Designing a nanobody against a surface-adhesin E family protein

The target is a surface-adhesin E family protein from Caulobacteraceae: MVRLKARAWGSVGLIGGVLLAGSAAAENYRLVSGSSSALMITDVDGIRRTGDIAGFNTVMFSRRIEHFNGRASWATRTANEINCRTNQRREVRSSYLSEGGGVISSDAGSGAWQTISQGSTGWAIRDLACDRTLTPNNIEFGSSFNQAEQMARRVLGH

The starting nanobody, numbered sequentially along its chain, is: QVQLQESGGGLVQAGGSLRLSCAASGRTDSLFAIGWFRQAPGKEREFVATILLILGTTYYTDSVKGRFTISRDNAKNTVYLQMNSLKPDDTAVYYCAARKEYRPGNWGEDGFDYWGQGTQVTVSS

All structures and binding effects described here are computational predictions, and none comes from experiment.

The first design puts tryptophan in place of Ile54 and lysine in place of Thr57, both in the nanobody's CDR2, and valine in place of Arg103 in CDR3. Ile54 rests on target Val155 and Thr57 on target Ile139, while Arg103 lies against target Thr121 and hydrogen-bonds to the target backbone at Gly119. Predicted binding is weaker, so the starting nanobody remains the parent sequence. No reliable pose emerges, though added bulk and charge may suit these nonpolar target residues poorly.

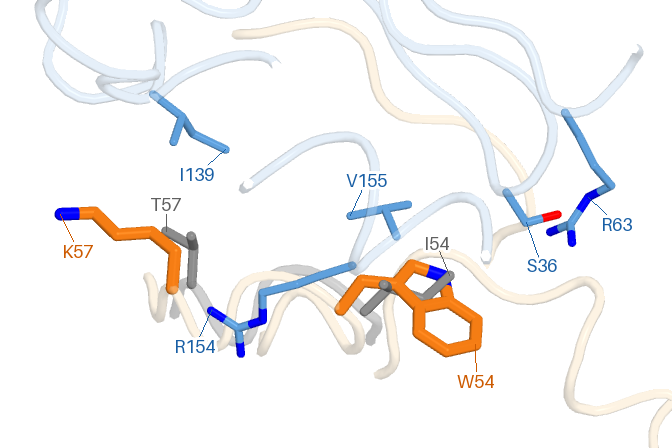
Tryptophan for Ile54 and lysine for Thr57 near target Ile139, Arg154 and Val155, with old side chains gray, new ones orange and target residues blue. Each close-up shows one of several predicted models, with close polar atoms joined by dashes; the discussion ignores those that don't recur across predictions.

The next design has glycine in place of Leu52, alanine in place of Tyr59 and leucine in place of Lys100. Tyr59 packs against target Asn137, whereas Leu52 only grazes target Ile139 and Lys100 brushes target Ser35 and Ser36. The combination is predicted to impair binding severely and is dropped. The complex cannot be modelled with confidence, but shrinking two CDR2 side chains plausibly removes useful packing.

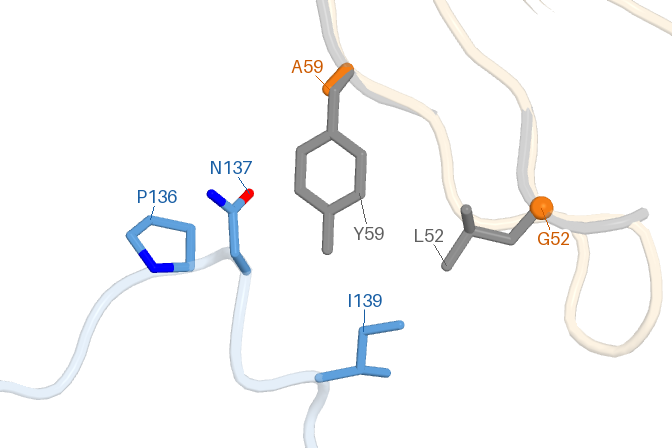
Alanine for Tyr59 and glycine for Leu52, overlaid on the parent pose near target Asn137 and Ile139.

Now tryptophan stands in place of Leu52, leucine in place of Ile54 and isoleucine in place of Tyr59. The old residues meet the target at Ile139 (lightly), Val155 and Asn137, respectively. This is a poorer predicted binder, and the parent stays. Its pose is uncertain, although isoleucine may be a poor match for a polar asparagine.

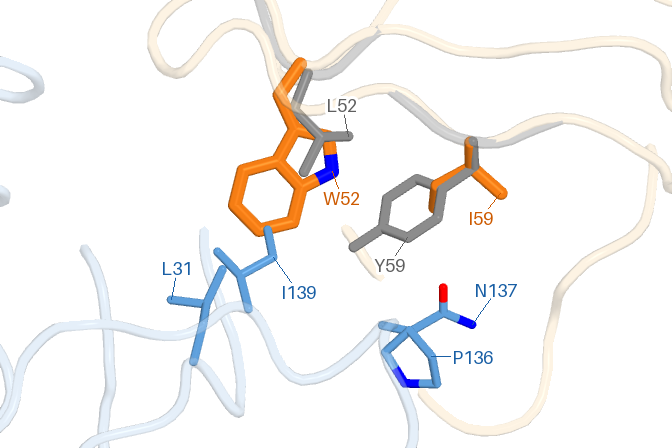
Isoleucine for Tyr59 and tryptophan for Leu52, overlaid on the parent pose near target Asn137 and Ile139.

Another design places threonine at the nanobody's Leu31, asparagine at Leu52 and glycine at Arg103. The leucines skim target Ser36 and Ile139, and the arginine reaches target Gly119 and Thr121. These substitutions are expected to reduce affinity sharply and are not kept. There is no dependable structure to inspect, but glycine offers no side chain for packing and may loosen CDR3.

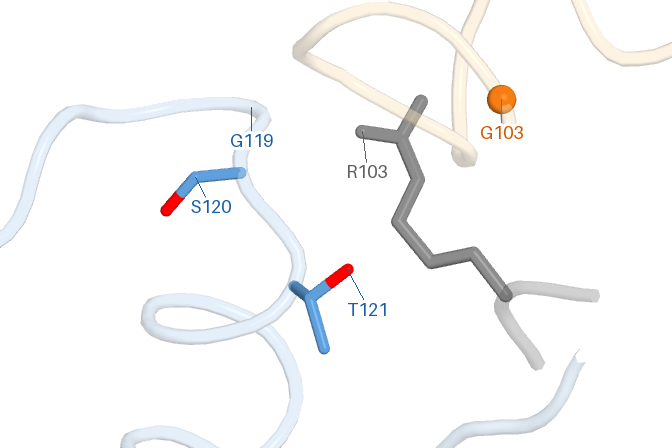
Glycine for Arg103, overlaid on the parent pose beside target Gly119, Ser120 and Thr121.

Two CDR3 substitutions follow, leucine in place of Glu101 and isoleucine in place of Arg103. The glutamate has only glancing contact with target Gly34 and Ser35, and the arginine again starts out against target Gly119 and Thr121. Predicted binding is much stronger, and this design becomes the parent sequence. Leu101 just reaches target Gly34, and Ile103 settles on target Ser120 without the old hydrogen bond. Shedding two charges may make the loop cheaper to bury, though neither substitution can be credited alone.

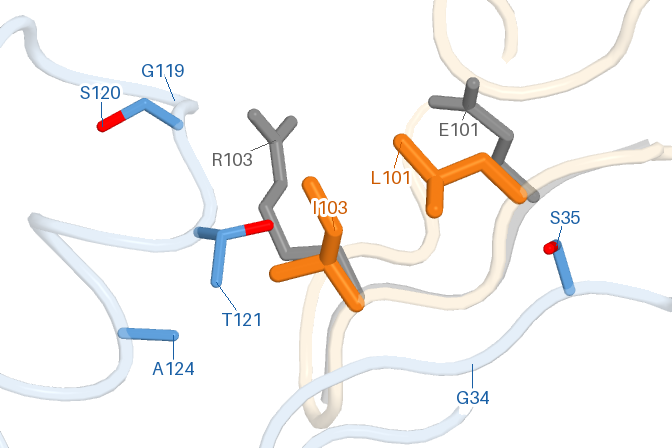
Isoleucine for Arg103 and leucine for Glu101, with target Gly34, Ser35 and Gly119 to Thr121.

From this parent comes a design with proline in place of Leu101, phenylalanine in place of Tyr102 and leucine in place of Ile103. Leu101 grazes target Gly34 and Ile103 lies on target Ser120. Tyr102 packs against target Leu31, pairs backbone to backbone with target Gly34 and hydrogen-bonds to the backbone of target Asn137. The result is a far poorer predicted binder and is discarded. No pose is trustworthy, but proline could distort the neighboring backbone pairing.

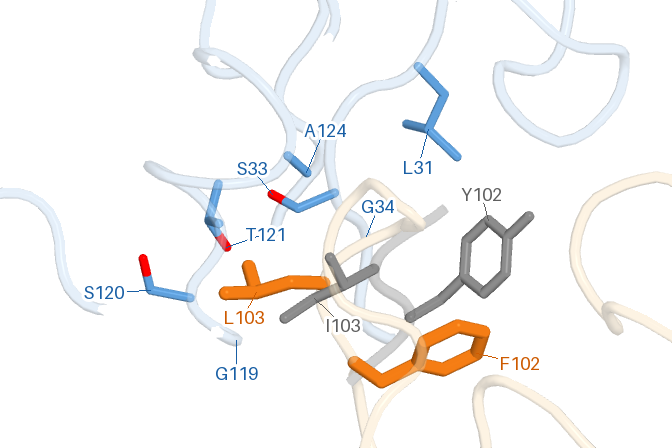
Phenylalanine for Tyr102 and leucine for Ile103, overlaid on the parent pose near target Leu31, Gly34 and Ser120.

Next come threonine in place of Ser30, a CDR1 residue that brushes target Ser36, and histidine in place of Tyr59. In this parent the tyrosine covers target Pro136 and Asn137 and hydrogen-bonds to the proline's backbone. Predicted binding is essentially unchanged, and the parent is retained. Thr30 stays peripheral, while His59 both packs against and hydrogen-bonds to target Asn137. A polar ring apparently does the tyrosine's job.

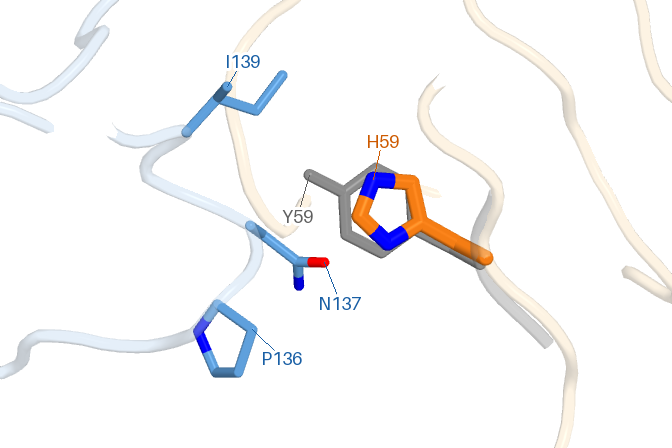
Histidine for Tyr59 beside target Pro136, Asn137 and Ile139.

Leucine in place of Phe32 is then paired with threonine in place of Tyr59. Phe32, in CDR1, lies across target Gly34, Ser35 and Leu39, and Tyr59 sits on target Pro136 and Asn137. The pair is predicted to impair binding greatly and is set aside. The binding mode is unresolved, but the smaller side chains probably cannot cover what the rings cover.

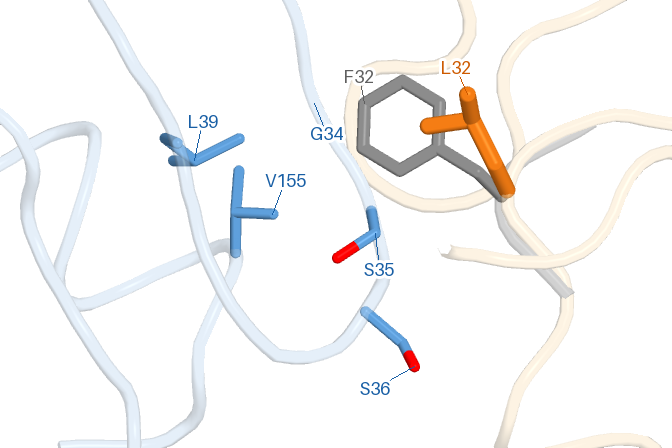
Leucine for Phe32, overlaid on the parent pose near target Gly34, Ser35 and Leu39.

A further design carries tyrosine in place of Leu55 and proline in place of Ile103. Leu55, in CDR2, contacts target Met151 and Val155, and Ile103 contacts target Ser120. Predicted binding is much weaker, so neither substitution is kept. Without a credible pose the cause is open: tyrosine may fit the nonpolar patch badly, or proline may bend CDR3.

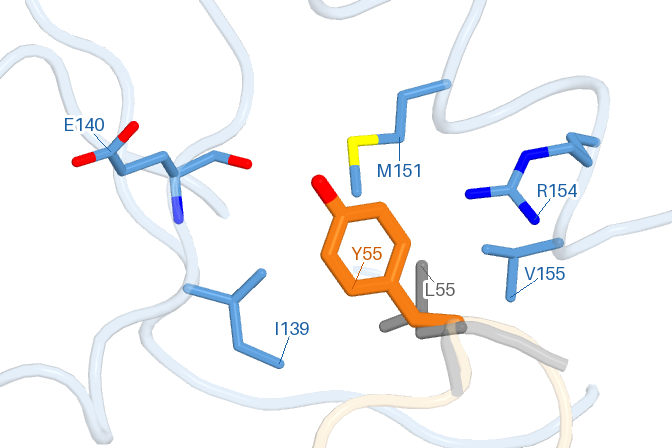
Tyrosine for Leu55, overlaid on the parent pose near target Met151, Arg154 and Val155.

Serine in place of both Asp29 and Ile54 is now combined with tryptophan in place of Tyr102. Asp29 skims target Ser36, Ile54 rests on target Val155 with a backbone hydrogen bond to target Arg154, and Tyr102 engages target Leu31, Gly34 and Asn137. This design is expected to reduce affinity, and the parent stands. Ser29 gains a backbone hydrogen bond to target Ser36. Trp102 keeps target Leu31 and Gly34 and reaches Ile139, but loses the bond to Asn137. Ser54 no longer bonds to target Arg154 and offers Val155 less nonpolar surface, which may be the cost.

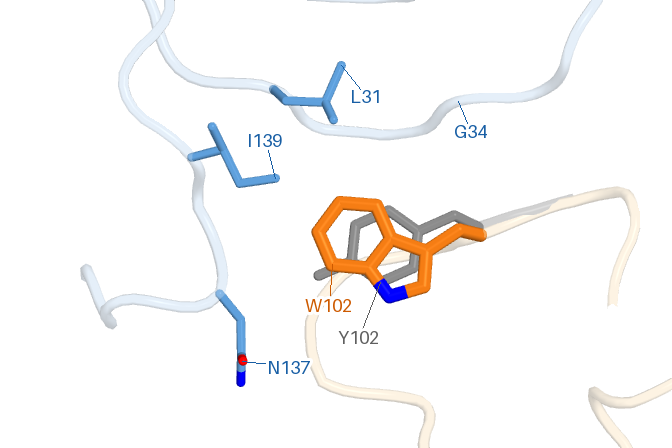
Tryptophan for Tyr102 among target Leu31, Gly34, Asn137 and Ile139.

Tryptophan in place of Tyr102 appears again, with glutamine in place of Arg99 and valine in place of Pro104. Tyr102 has the same partners as before, Arg99 has no lasting target contact, and Pro104 lies against target Val32, Asn137 and Asn138. The trio is predicted to improve binding and becomes the parent sequence. Gln99 makes no steady contact either. Trp102 spreads over target Leu31, Ser33 and Ile139 and stays paired with Gly34. Val104 preserves the proline's packing and adds a backbone hydrogen bond to target Val32. Unlike proline, valine has a backbone NH to donate, so extended pairing with the target strand is a likely contributor.

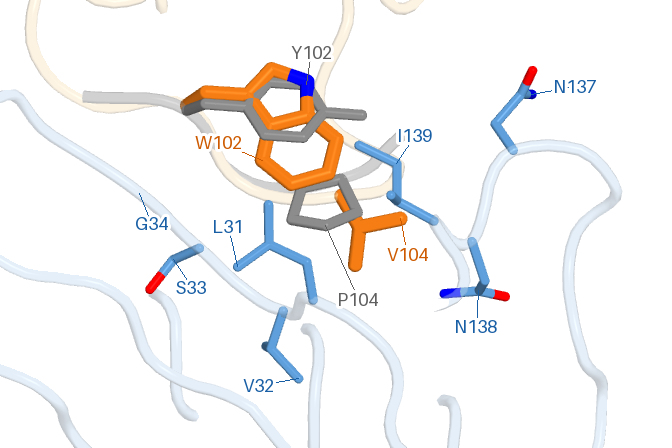
Tryptophan for Tyr102 and valine for Pro104, with target Leu31 to Gly34 and Asn137 to Ile139.

The following design has threonine in place of Asp29 and lysine in place of Tyr59. Asp29 grazes target Ser36, and Tyr59 now packs against target Asn137 and Ile139, hydrogen-bonding to the asparagine's backbone. Expected affinity is about the same, so the parent is kept. Thr29 remains marginal, and Lys59 holds only the packing against target Asn137. A long side chain with a polar tip seems sufficient here.

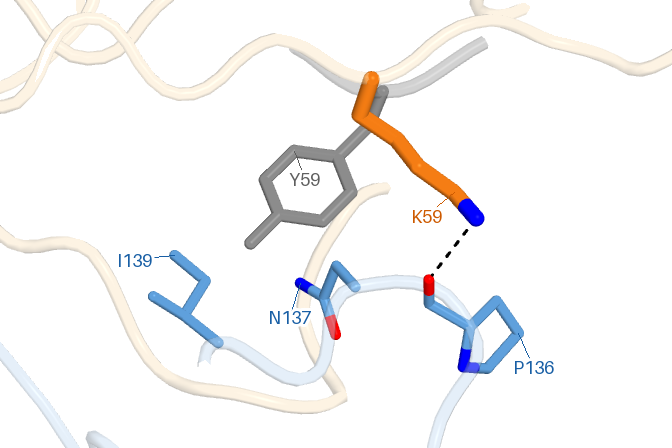
Lysine for Tyr59 next to target Pro136, Asn137 and Ile139.

Consider serine in place of Phe32, tyrosine in place of Leu55 and valine in place of Tyr59. Phe32 covers target Gly34, Ser35 and Leu39, Leu55 now meets target Phe141 and Val155, and Tyr59 meets target Asn137 and Ile139. Predicted binding is far weaker, and the design is dropped. Ser32 retains only target Ser35 and Val59 only target Asn137, while Tyr55 adds target Ile139 to the leucine's partners. The lost aromatic packing probably matters, although tyrosine at 55 has now accompanied two large predicted losses.

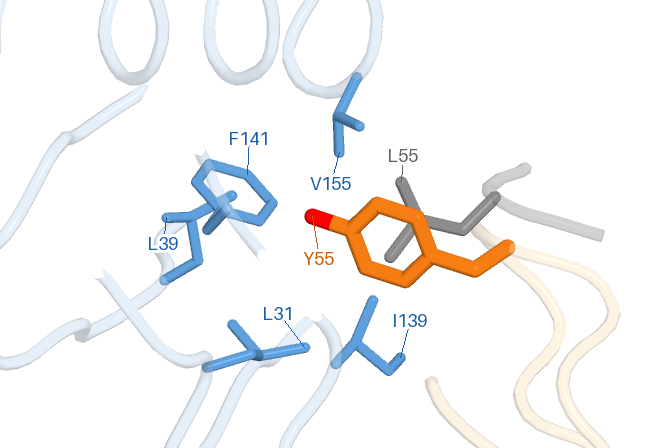
Tyrosine for Leu55 near target Ile139, Phe141 and Val155.

Back in CDR3, proline goes in place of Leu101 and phenylalanine in place of Trp107. The leucine lightly touches target Ser33, Gly34 and Ser35, and the tryptophan leans on target Asn137. A much poorer predicted binder results, and the parent stays. No convincing pose is found. As before, proline at 101 may disturb the backbone that pairs with the target strand.

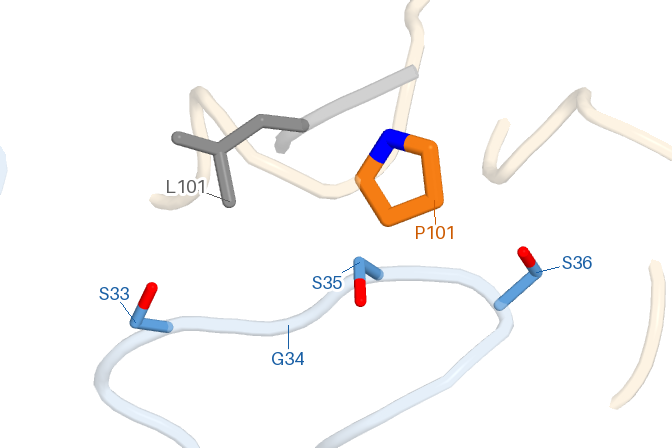
Proline for Leu101 alongside target Ser33 to Ser36.

Then come leucine in place of Ile54 and isoleucine in place of Val104. Ile54 rests on target Val155, and Val104 pairs with target Val32 while packing against it, Asn137 and Asn138. Predicted binding hardly changes, and neither substitution is adopted. Leu54 keeps its partner. Ile104 keeps the backbone bond and trades target Asn137 for Leu128, while neighboring Ile103 loses target Ser120. Both positions appear to tolerate a similar aliphatic side chain.

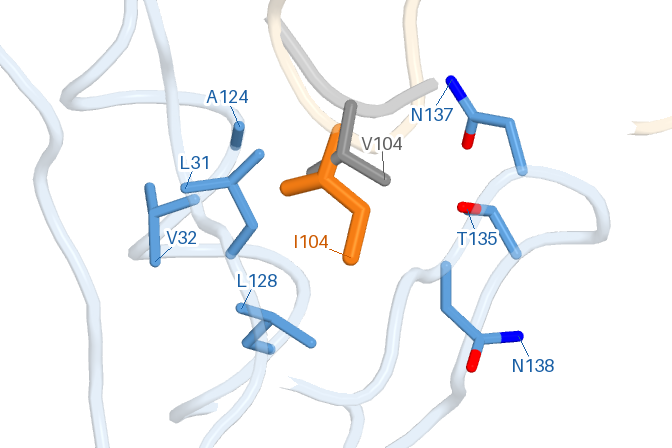
Isoleucine for Val104 near target Val32, Leu128, Asn137 and Asn138.

Another CDR3 design has phenylalanine in place of Trp107, alanine in place of Gly108 and serine in place of Asp110. Only the tryptophan has a steady target contact, with Asn137. These substitutions are expected to enhance affinity and are carried forward. None of the new residues touches the target consistently, although Phe32 now reaches target Val155. The contacts do not readily explain the gain, which may come from loop shape. Since Phe107 is acceptable here, suspicion for its earlier predicted loss falls more heavily on Pro101.

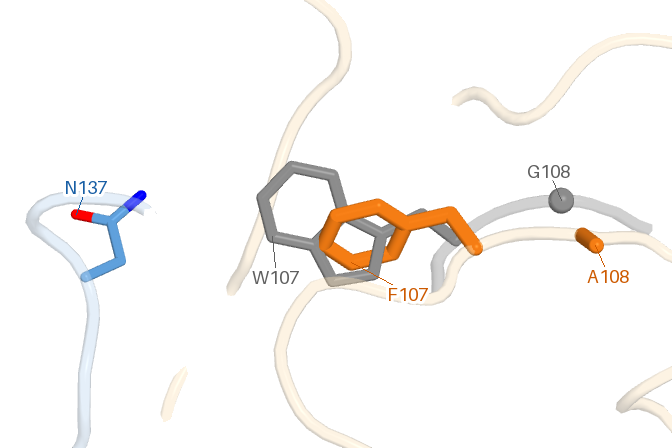
Phenylalanine for Trp107 and alanine for Gly108, shown with target Asn137.

This design is the best overall, with a confidently modelled interface and far stronger predicted binding than the starting nanobody. It carries Gln99, Leu101, Trp102, Ile103, Val104, Phe107, Ala108 and Ser110, all in CDR3.

Its sequence is: QVQLQESGGGLVQAGGSLRLSCAASGRTDSLFAIGWFRQAPGKEREFVATILLILGTTYYTDSVKGRFTISRDNAKNTVYLQMNSLKPDDTAVYYCAAQKLWIVGNFAESGFDYWGQGTQVTVSS

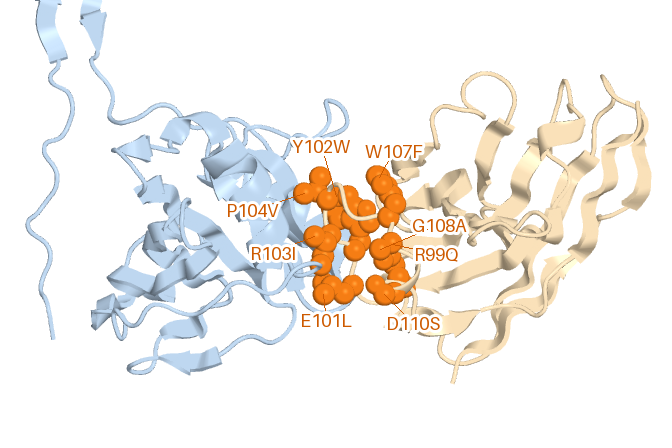
The whole final complex, with the target pale blue, the nanobody pale orange and side chains that differ from the start as orange spheres.

The predictions favor a CDR3 that pairs its backbone with the target strand, position 102 with target Gly34 and position 104 with target Val32. They favor a large aromatic at 102, over target Leu31, Ser33 and Ile139, and valine or isoleucine at 104. The best design also has leucine at 101 and isoleucine at 103, the latter against target Ser120 and Thr121, while its Asn106 hydrogen-bonds to the target backbone at Gly119.

Outside CDR3, the predictions favor phenylalanine at 32 over target Gly34, Ser35 and Leu39, isoleucine or leucine at 54 and leucine at 55 against target Val155, and the original threonine at 57 against target Ile139. Position 59 seems to need reach and polarity beside target Asn137, as tyrosine, histidine and lysine provide.

They disfavor proline at 101 or 103, smaller residues at 32, tyrosine at 55, short or purely aliphatic side chains at 59, and the replacements tried for Leu52. Because every design combines substitutions, these preferences are inferences from patterns and not isolated effects.